How can a binder cover an oily patch ringed with charges without leaving its own polar groups stranded? That is the problem at this site on the Pseudomonas antitoxin HigA-1, where phenylalanines and aliphatic side chains lie among glutamates, arginines and polar loops. The binder is a helical miniprotein of 94 residues.

Target sequence: MDRNGMRPIHPGEVLNKEFMEPLGMTVMDLAMPTNWPESEIEKLVKCQLRICADLAISLATHLNTTPEFWMNLQSTYDLRRAQLRHAGL

Starting binder: PSLARMLRDLAEEDAETLDLAEIVRKGEEIEGHLTPLYSEGAKNNYLHILGRLRTLEARAPGMSREEQREAADWIVLMLEDAAKVAEDEARRAQ

Predicted structure:
């Protein structure tokens, strides 16, 4: 069974592992140019904050993605979590 | 072929195989087609993804097959998004 297709993956994990770590970015390096509070970026990296549309736009601008990249990751995470709740897992 | 087309083709191959050396080789061919006419954002986006792919290839011997598949799936998503970035830029240039 495909375990990767079953675990919910928070967009904060993607941000940290695929962008911040490889680019050597700190929380401040991301918070400053996006004008987001450092504490909010820290929560996102800890997978404790949902990406809203405004944040998705800011990340896309700074990281050169589409905003939809981040919104789709958030939506997929939300759906997978809900599916687990409905299955009693 | 357009940059968007090349990126989608690479994403399809990355989704279908773990022949990482071949995928990296094809990614390096795409790098050679990046011209000054593409925006710095689009070029930097792709170069970042190529770097993630090279890192995956280098680390793969120490990774399980499942770990490799998960990492490759992230790269597929990033390549698909980069194709969208390239399409959006091509449309604005018209």
């Amino acid at each position: 069974m495909d375990r990767n297709g079953m675990r919910p993956i928070h967009p904060g994990e993607v941000l940290n592992k695929e962008f911040m770590e490889p680019l050597g970015m700190t929380v401040m390096d991301l918070a400053m140019p996006t004008n987001w509070p450092e504490s909010e970026i820290e929560k996102l990296v800890k997978c404790q904050l949902r990406i809203c549309a405004d944040l998705a736009i800011s990340l896309a601008t700074h990281l050169n993605t589409t905003p939809e990249f981040w919104m789709n990751l958030q939506s997929t995470y939300d759906l997978r979590r809900a599916q687990l709740r409905h299955a009693g897992l | 072929p357009s940059l968007a087309r090349m990126l989608r083709d690479l994403a399809e191959e990355d989704a279908e195989t773990l022949d990482l050396a071949e995928i990296v080789r094809k990614g390096e061919e795409i790098e050679g087609h990046l011209t000054p006419l593409y925006s710095e954002g689009a070029k930097n986006n792709y170069l970042h993804i190529l770097g993630r792919l090279r890192t995956l290839e280098a680390r793969a011997p120490g990774m399980s097959r499942e770990e490799q598949r998960e990492a490759a799936d992230w790269i597929v998503l990033m390549l698909e998004d980069a194709a969208k970035v390239a399409e959006d830029e091509a449309r604005r240039a018209q």

All structures and binding outcomes here are computed, not measured. Each step changes the binder and is compared with the baseline, the best design so far.

What does E70T, in binder helix 4, do?

Result: Computed binding goes up, and E70T joins the baseline. E70 forms a salt bridge with target R7, whereas threonine has no steady partner, and binder N45 also loses a hydrogen bond to the target backbone. These losses do not explain the gain.

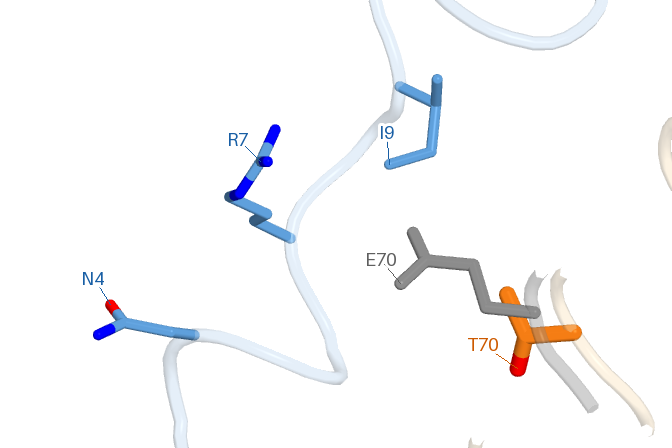
E70T near target N4, R7 and I9, with the old side chain gray, the new one orange and target residues blue. Here and below, any dashes link polar atoms that lie close in one sampled model; the discussion ignores those that don't recur across predictions.

How does N45L, in helix 3, fare?

Result: Computed binding holds level, so N45 stays. Leucine keeps the contact with target N64 and adds T65, but binder H48 leaves target P22, perhaps an even trade.

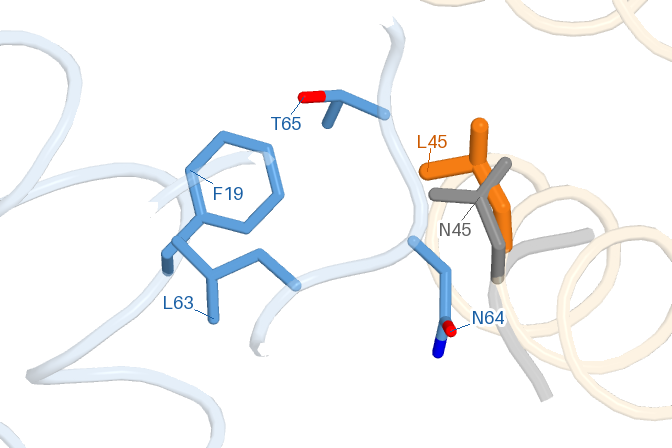
N45L beside target F19, L63, N64 and T65.

What about H48R/K84G, in helices 3 and 4?

Result: Computed binding goes down sharply, and no reliable complex is predicted. In the baseline, H48 hydrogen-bonds to the backbone of target E18 and rests against F19, P22 and L23, while binder K84 only grazes target T66. Histidine has more to lose, but glycine can weaken a helix, and this step cannot separate the effects.

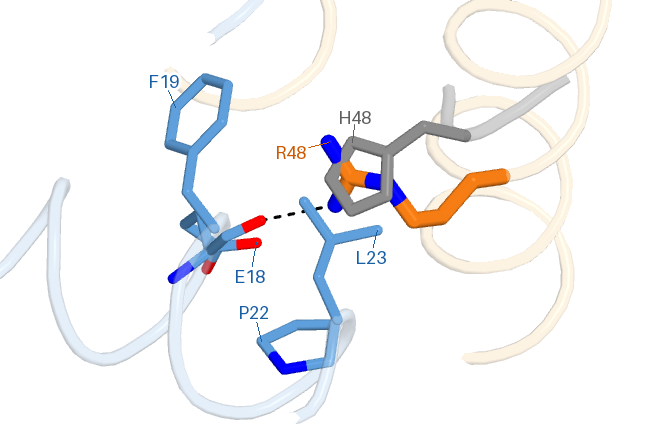
H48R among target E18, F19, P22 and L23.

What if R52D reverses a charge in helix 3?

Result: Computed binding falls a long way. R52 forms a salt bridge with target E18 and lies against P22. Aspartate instead brings a negative charge close to E18, probably repelling it, and binder H48 loses its hold on target E18 and F19.

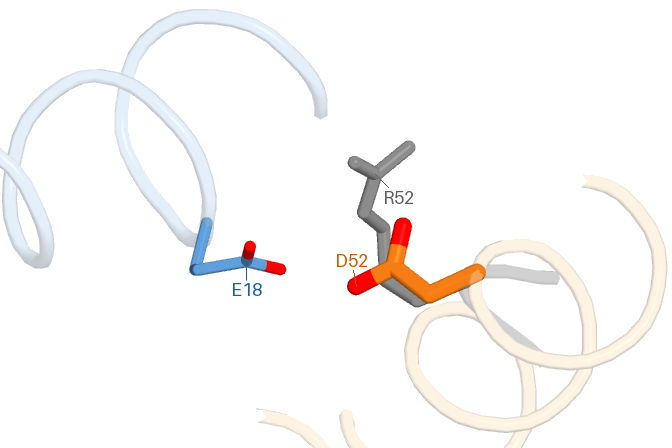
R52D near target E18, with the old binder laid onto the new pose.

And R52K, which keeps the charge?

Result: Computed binding again goes far down, with no dependable pose. Positive charge alone is evidently insufficient. Lysine may be unable to reproduce the hydrogen-bond geometry of arginine's flat head at target E18.

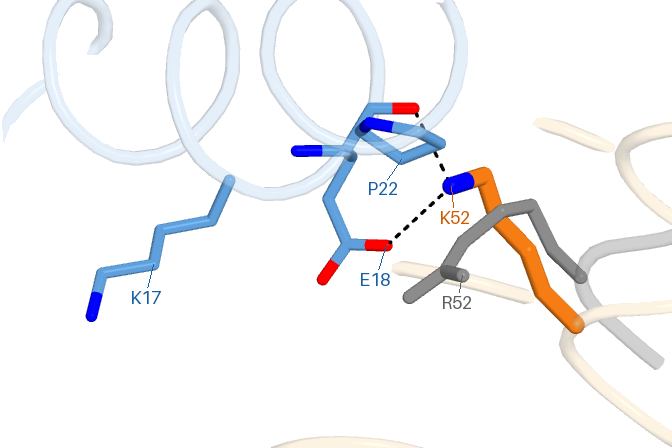
R52K beside target K17, E18 and P22.

What follows from N45T/M78N, in helices 3 and 4?

Result: There is a large drop in computed binding, and the binder's placement becomes uncertain. N45 touches target N64, while M78 nestles against target E18, F19 and F69. A short polar amide plausibly suits those rings less than methionine does, though neither change is tested alone.

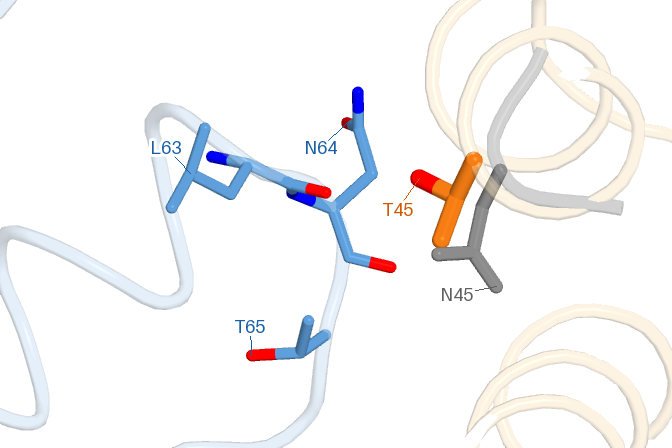
N45T near target L63, N64 and T65, with the variant laid onto the earlier pose.

How does D81N/V85K, in helix 4, compare?

Result: Computed binding goes down steeply, leaving no trustworthy pose. D81 hydrogen-bonds to the side chain and backbone of target T66 and touches F69, and V85 rests on target T65. Either change could disturb the fit against this loop.

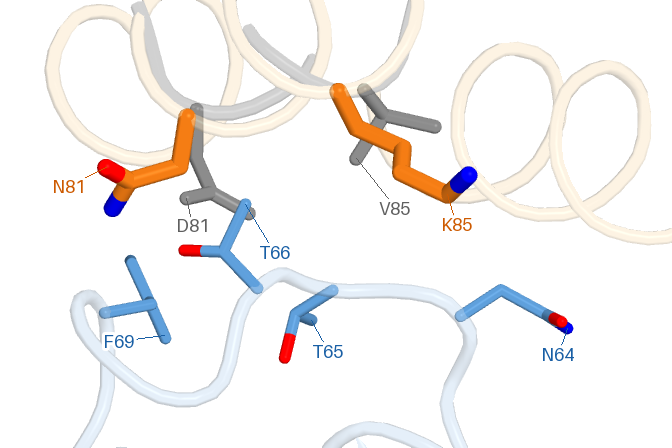
D81N/V85K near target N64, T65, T66 and F69, with the variant laid onto the earlier pose.

What does D81A do by itself?

Result: Computed binding goes up greatly, making this the baseline. The pose shifts. Position 81 gives up its hydrogen bonds to target T66, and alanine settles against F69 and L73, its backbone bonding to N72. Binder N44 and N45 now bond to the backbone of target N64 and T66, respectively, although binder H48 leaves target P22 and L23. Removing a carboxylate from beside an oily surface probably avoids the cost of stripping away its water.

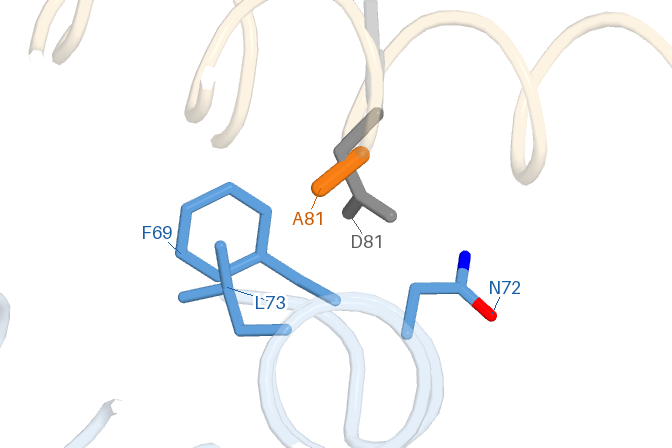
D81A with target F69, N72 and L73, the old binder laid onto the new pose.

What comes of S39F/A82S, in a loop and helix 4?

Result: Computed binding barely moves, and neither change is kept. S39 only brushes target T66, and phenylalanine finds no lasting contact. Serine at 82 touches target F69 less than alanine does, while contacts elsewhere are both gained and lost.

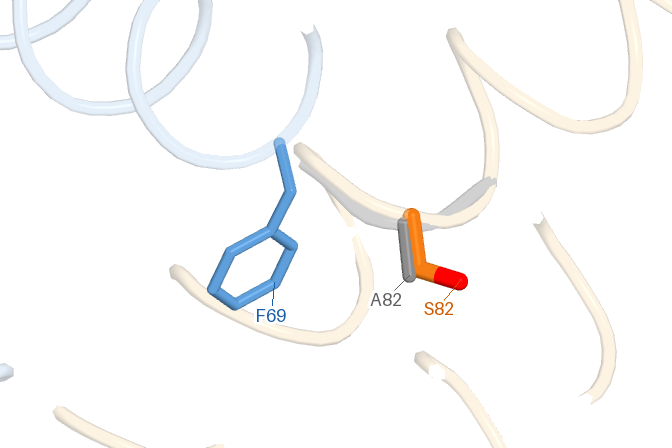
A82S beside target F69.

How does H48R behave alone?

Result: Computed binding goes down heavily. Arginine still leans on target F19 but lacks histidine's hydrogen bond to the E18 backbone. This suggests that the compact ring positions a donor where the longer side chain cannot.

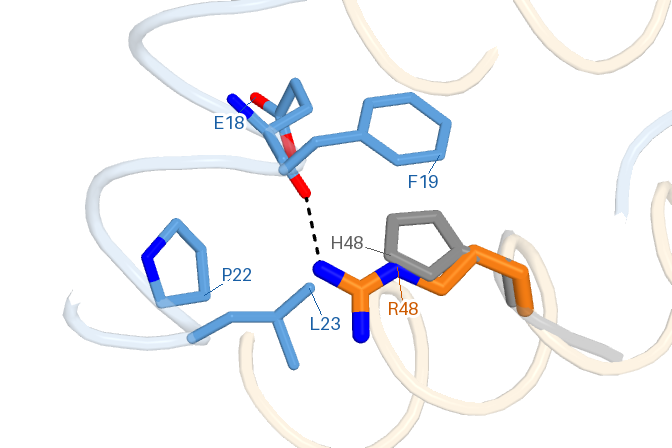
H48R with target E18, F19, P22 and L23.

What about D14L/W74R, in helices 1 and 4?

Result: Computed binding rises, and both changes enter the baseline. W74 lies across target I9, E13, V14, K17 and E18. Arginine keeps most of that packing and adds salt bridges to E13 and E18, despite approaching the positive R7. The binder also gains contacts with target R3, M6 and R7, while losing some with F69 and L73. Position 14 has no steady target contact before or after, so the salt bridges are a plausible cause, but the step does not isolate them.

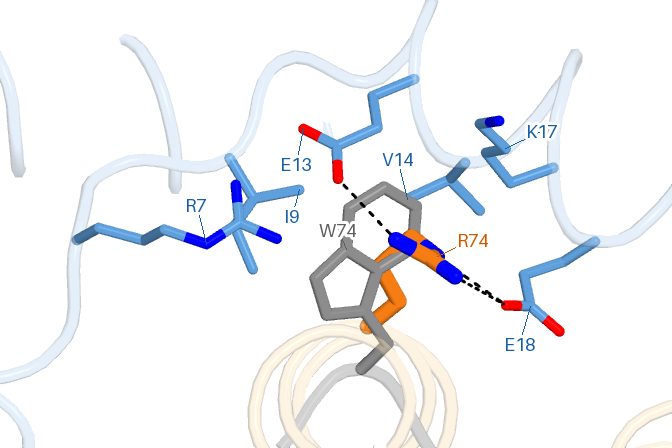
W74R among target R7, I9, E13, V14, K17 and E18.

Where does K84R, in helix 4, lead?

Result: Computed binding is essentially unchanged, so K84 stays. Both side chains touch target N72, and arginine adds hydrogen bonds to N72 and S75. These may merely replace bonds to water, and binder T70 loses its backbone bond to target R7.

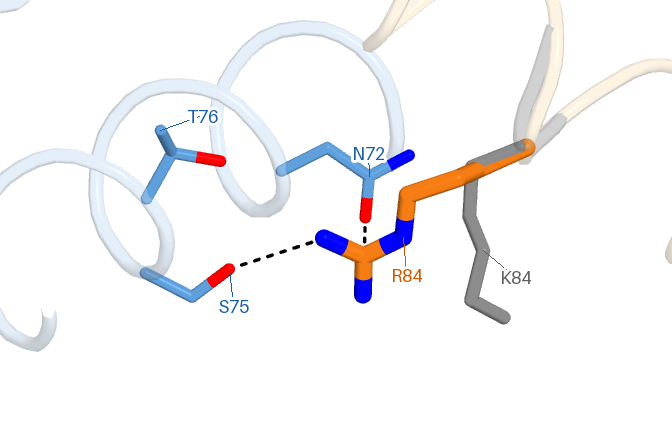
K84R near target N72, S75 and T76.

What happens with A11Y/A81Y, in helices 1 and 4?

Result: Computed binding goes down by a wide margin. Position 11 loses its backbone hydrogen bond to target R3. Y81 bonds to target T76 but gives up alanine's contact with F69 and backbone bond to N72. Bulk at either position could be responsible.

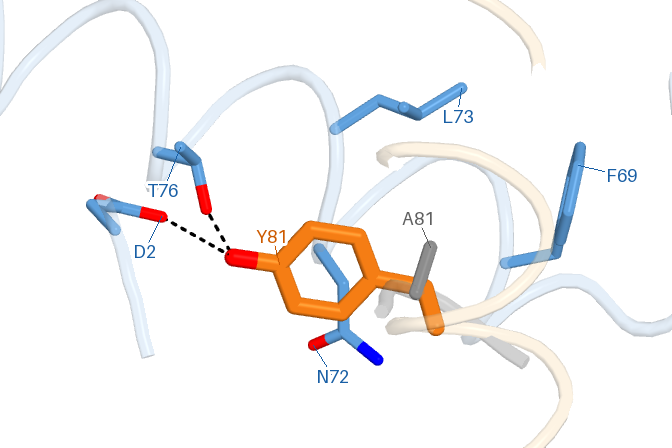
A81Y among target D2, F69, N72, L73 and T76.

How does the charge reversal E89R, late in helix 4, fare?

Result: Computed binding stays about the same, and the baseline stands. E89 scarcely reaches target T66 and arginine makes no steady contact, so charge here seems to matter little.

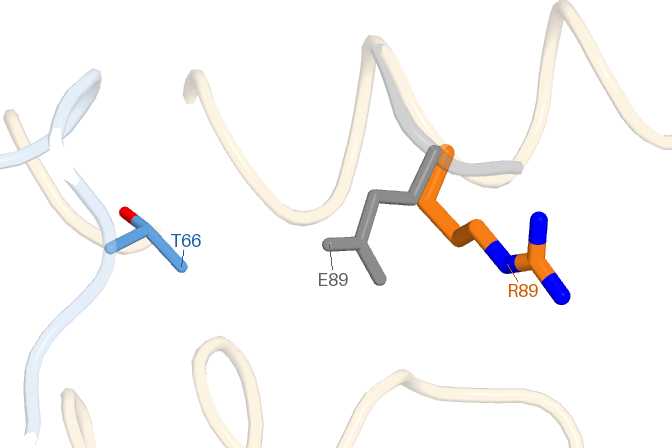
E89R near target T66.

What does the neutral change R52Q do in helix 3?

Result: Computed binding holds steady, and R52 remains. Glutamine preserves the packing against target E18 and P22 and replaces the salt bridge with a hydrogen bond. Considered with aspartate and lysine, this suggests that suitable bonding geometry matters more than positive charge, though those variants come from an earlier baseline and pose.

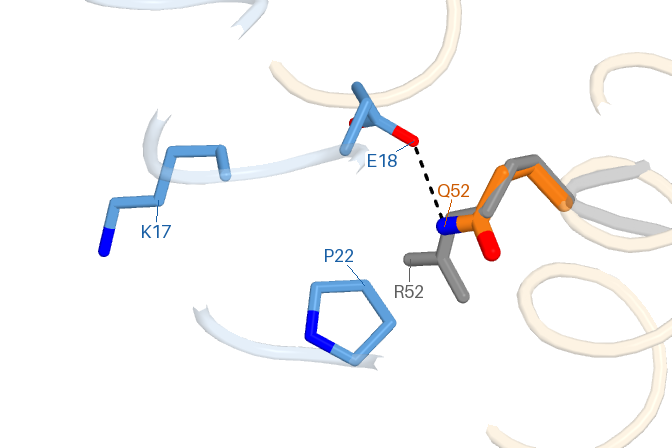
R52Q beside target K17, E18 and P22.

And N45M, in the same helix?

Result: Computed binding shows no real difference, so the change is dropped. Methionine lies against target T65 and F69 as asparagine does, but without the hydrogen bonds to T66. Nonpolar contact may compensate, consistent with leucine being tolerated earlier.

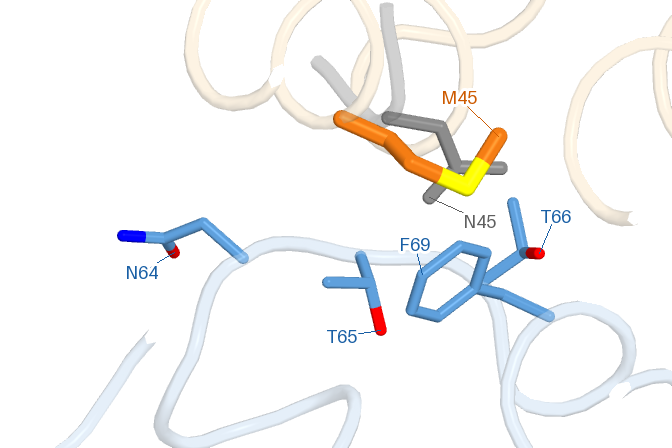
N45M among target N64, T65, T66 and F69.

What is the effect of L77V/A81Q, both in helix 4?

Result: Computed binding is level, and the baseline is retained. Valine keeps leucine's contact with target I9 and trades M6 for L73. Glutamine bonds to target T76 and, unlike tyrosine, stays on F69, which may be why it is accommodated.

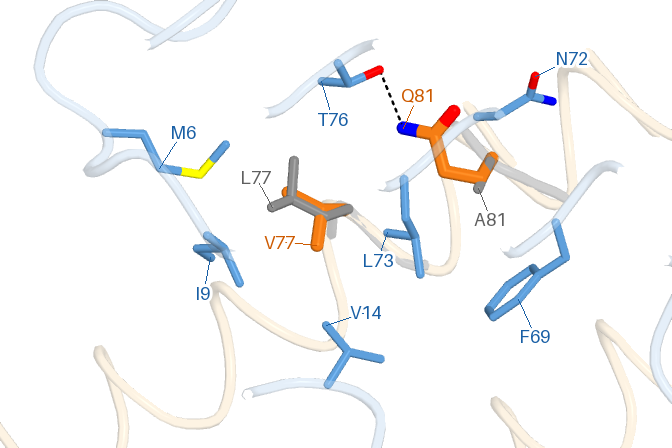
L77V/A81Q with target M6, I9, F69, N72, L73 and T76.

The best design of the series carries D14L/E70T/W74R/D81A, with a confidently modelled interface and computed binding far above that of the start.

Final binder: PSLARMLRDLAEELAETLDLAEIVRKGEEIEGHLTPLYSEGAKNNYLHILGRLRTLEARAPGMSREEQRTAADRIVLMLEAAAKVAEDEARRAQ

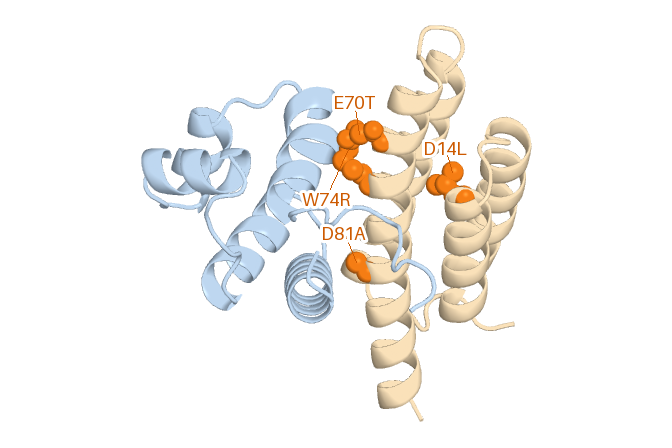
The final complex, with the target pale blue, the binder pale orange and side chains that differ from the start as orange spheres.

For this target, the predictions favor an uncharged core on binder helix 4: L77 against target M6 and I9, M78 against target V14 and F69, and A81 against target F69 and L73. Alanine in place of aspartate at 81 gives the clearest predicted gain, and glutamine is tolerated there alongside L77V. On helix 3, they favor histidine at 48, bonded to the backbone of target E18, and arginine or glutamine at 52, engaging its side chain. Arginine at 74, facing target E13 and E18, is favored together with D14L, and threonine is preferred to glutamate at 70 for reasons the contacts leave open.

Binder positions 45, 84 and 89 allow some variety without predicted benefit. The predictions argue against aspartate at 52 or 81, lysine at 52 and arginine at 48. They also disfavor the pairs N45T/M78N, D81N/V85K and A11Y/A81Y, although the share of each change is unresolved.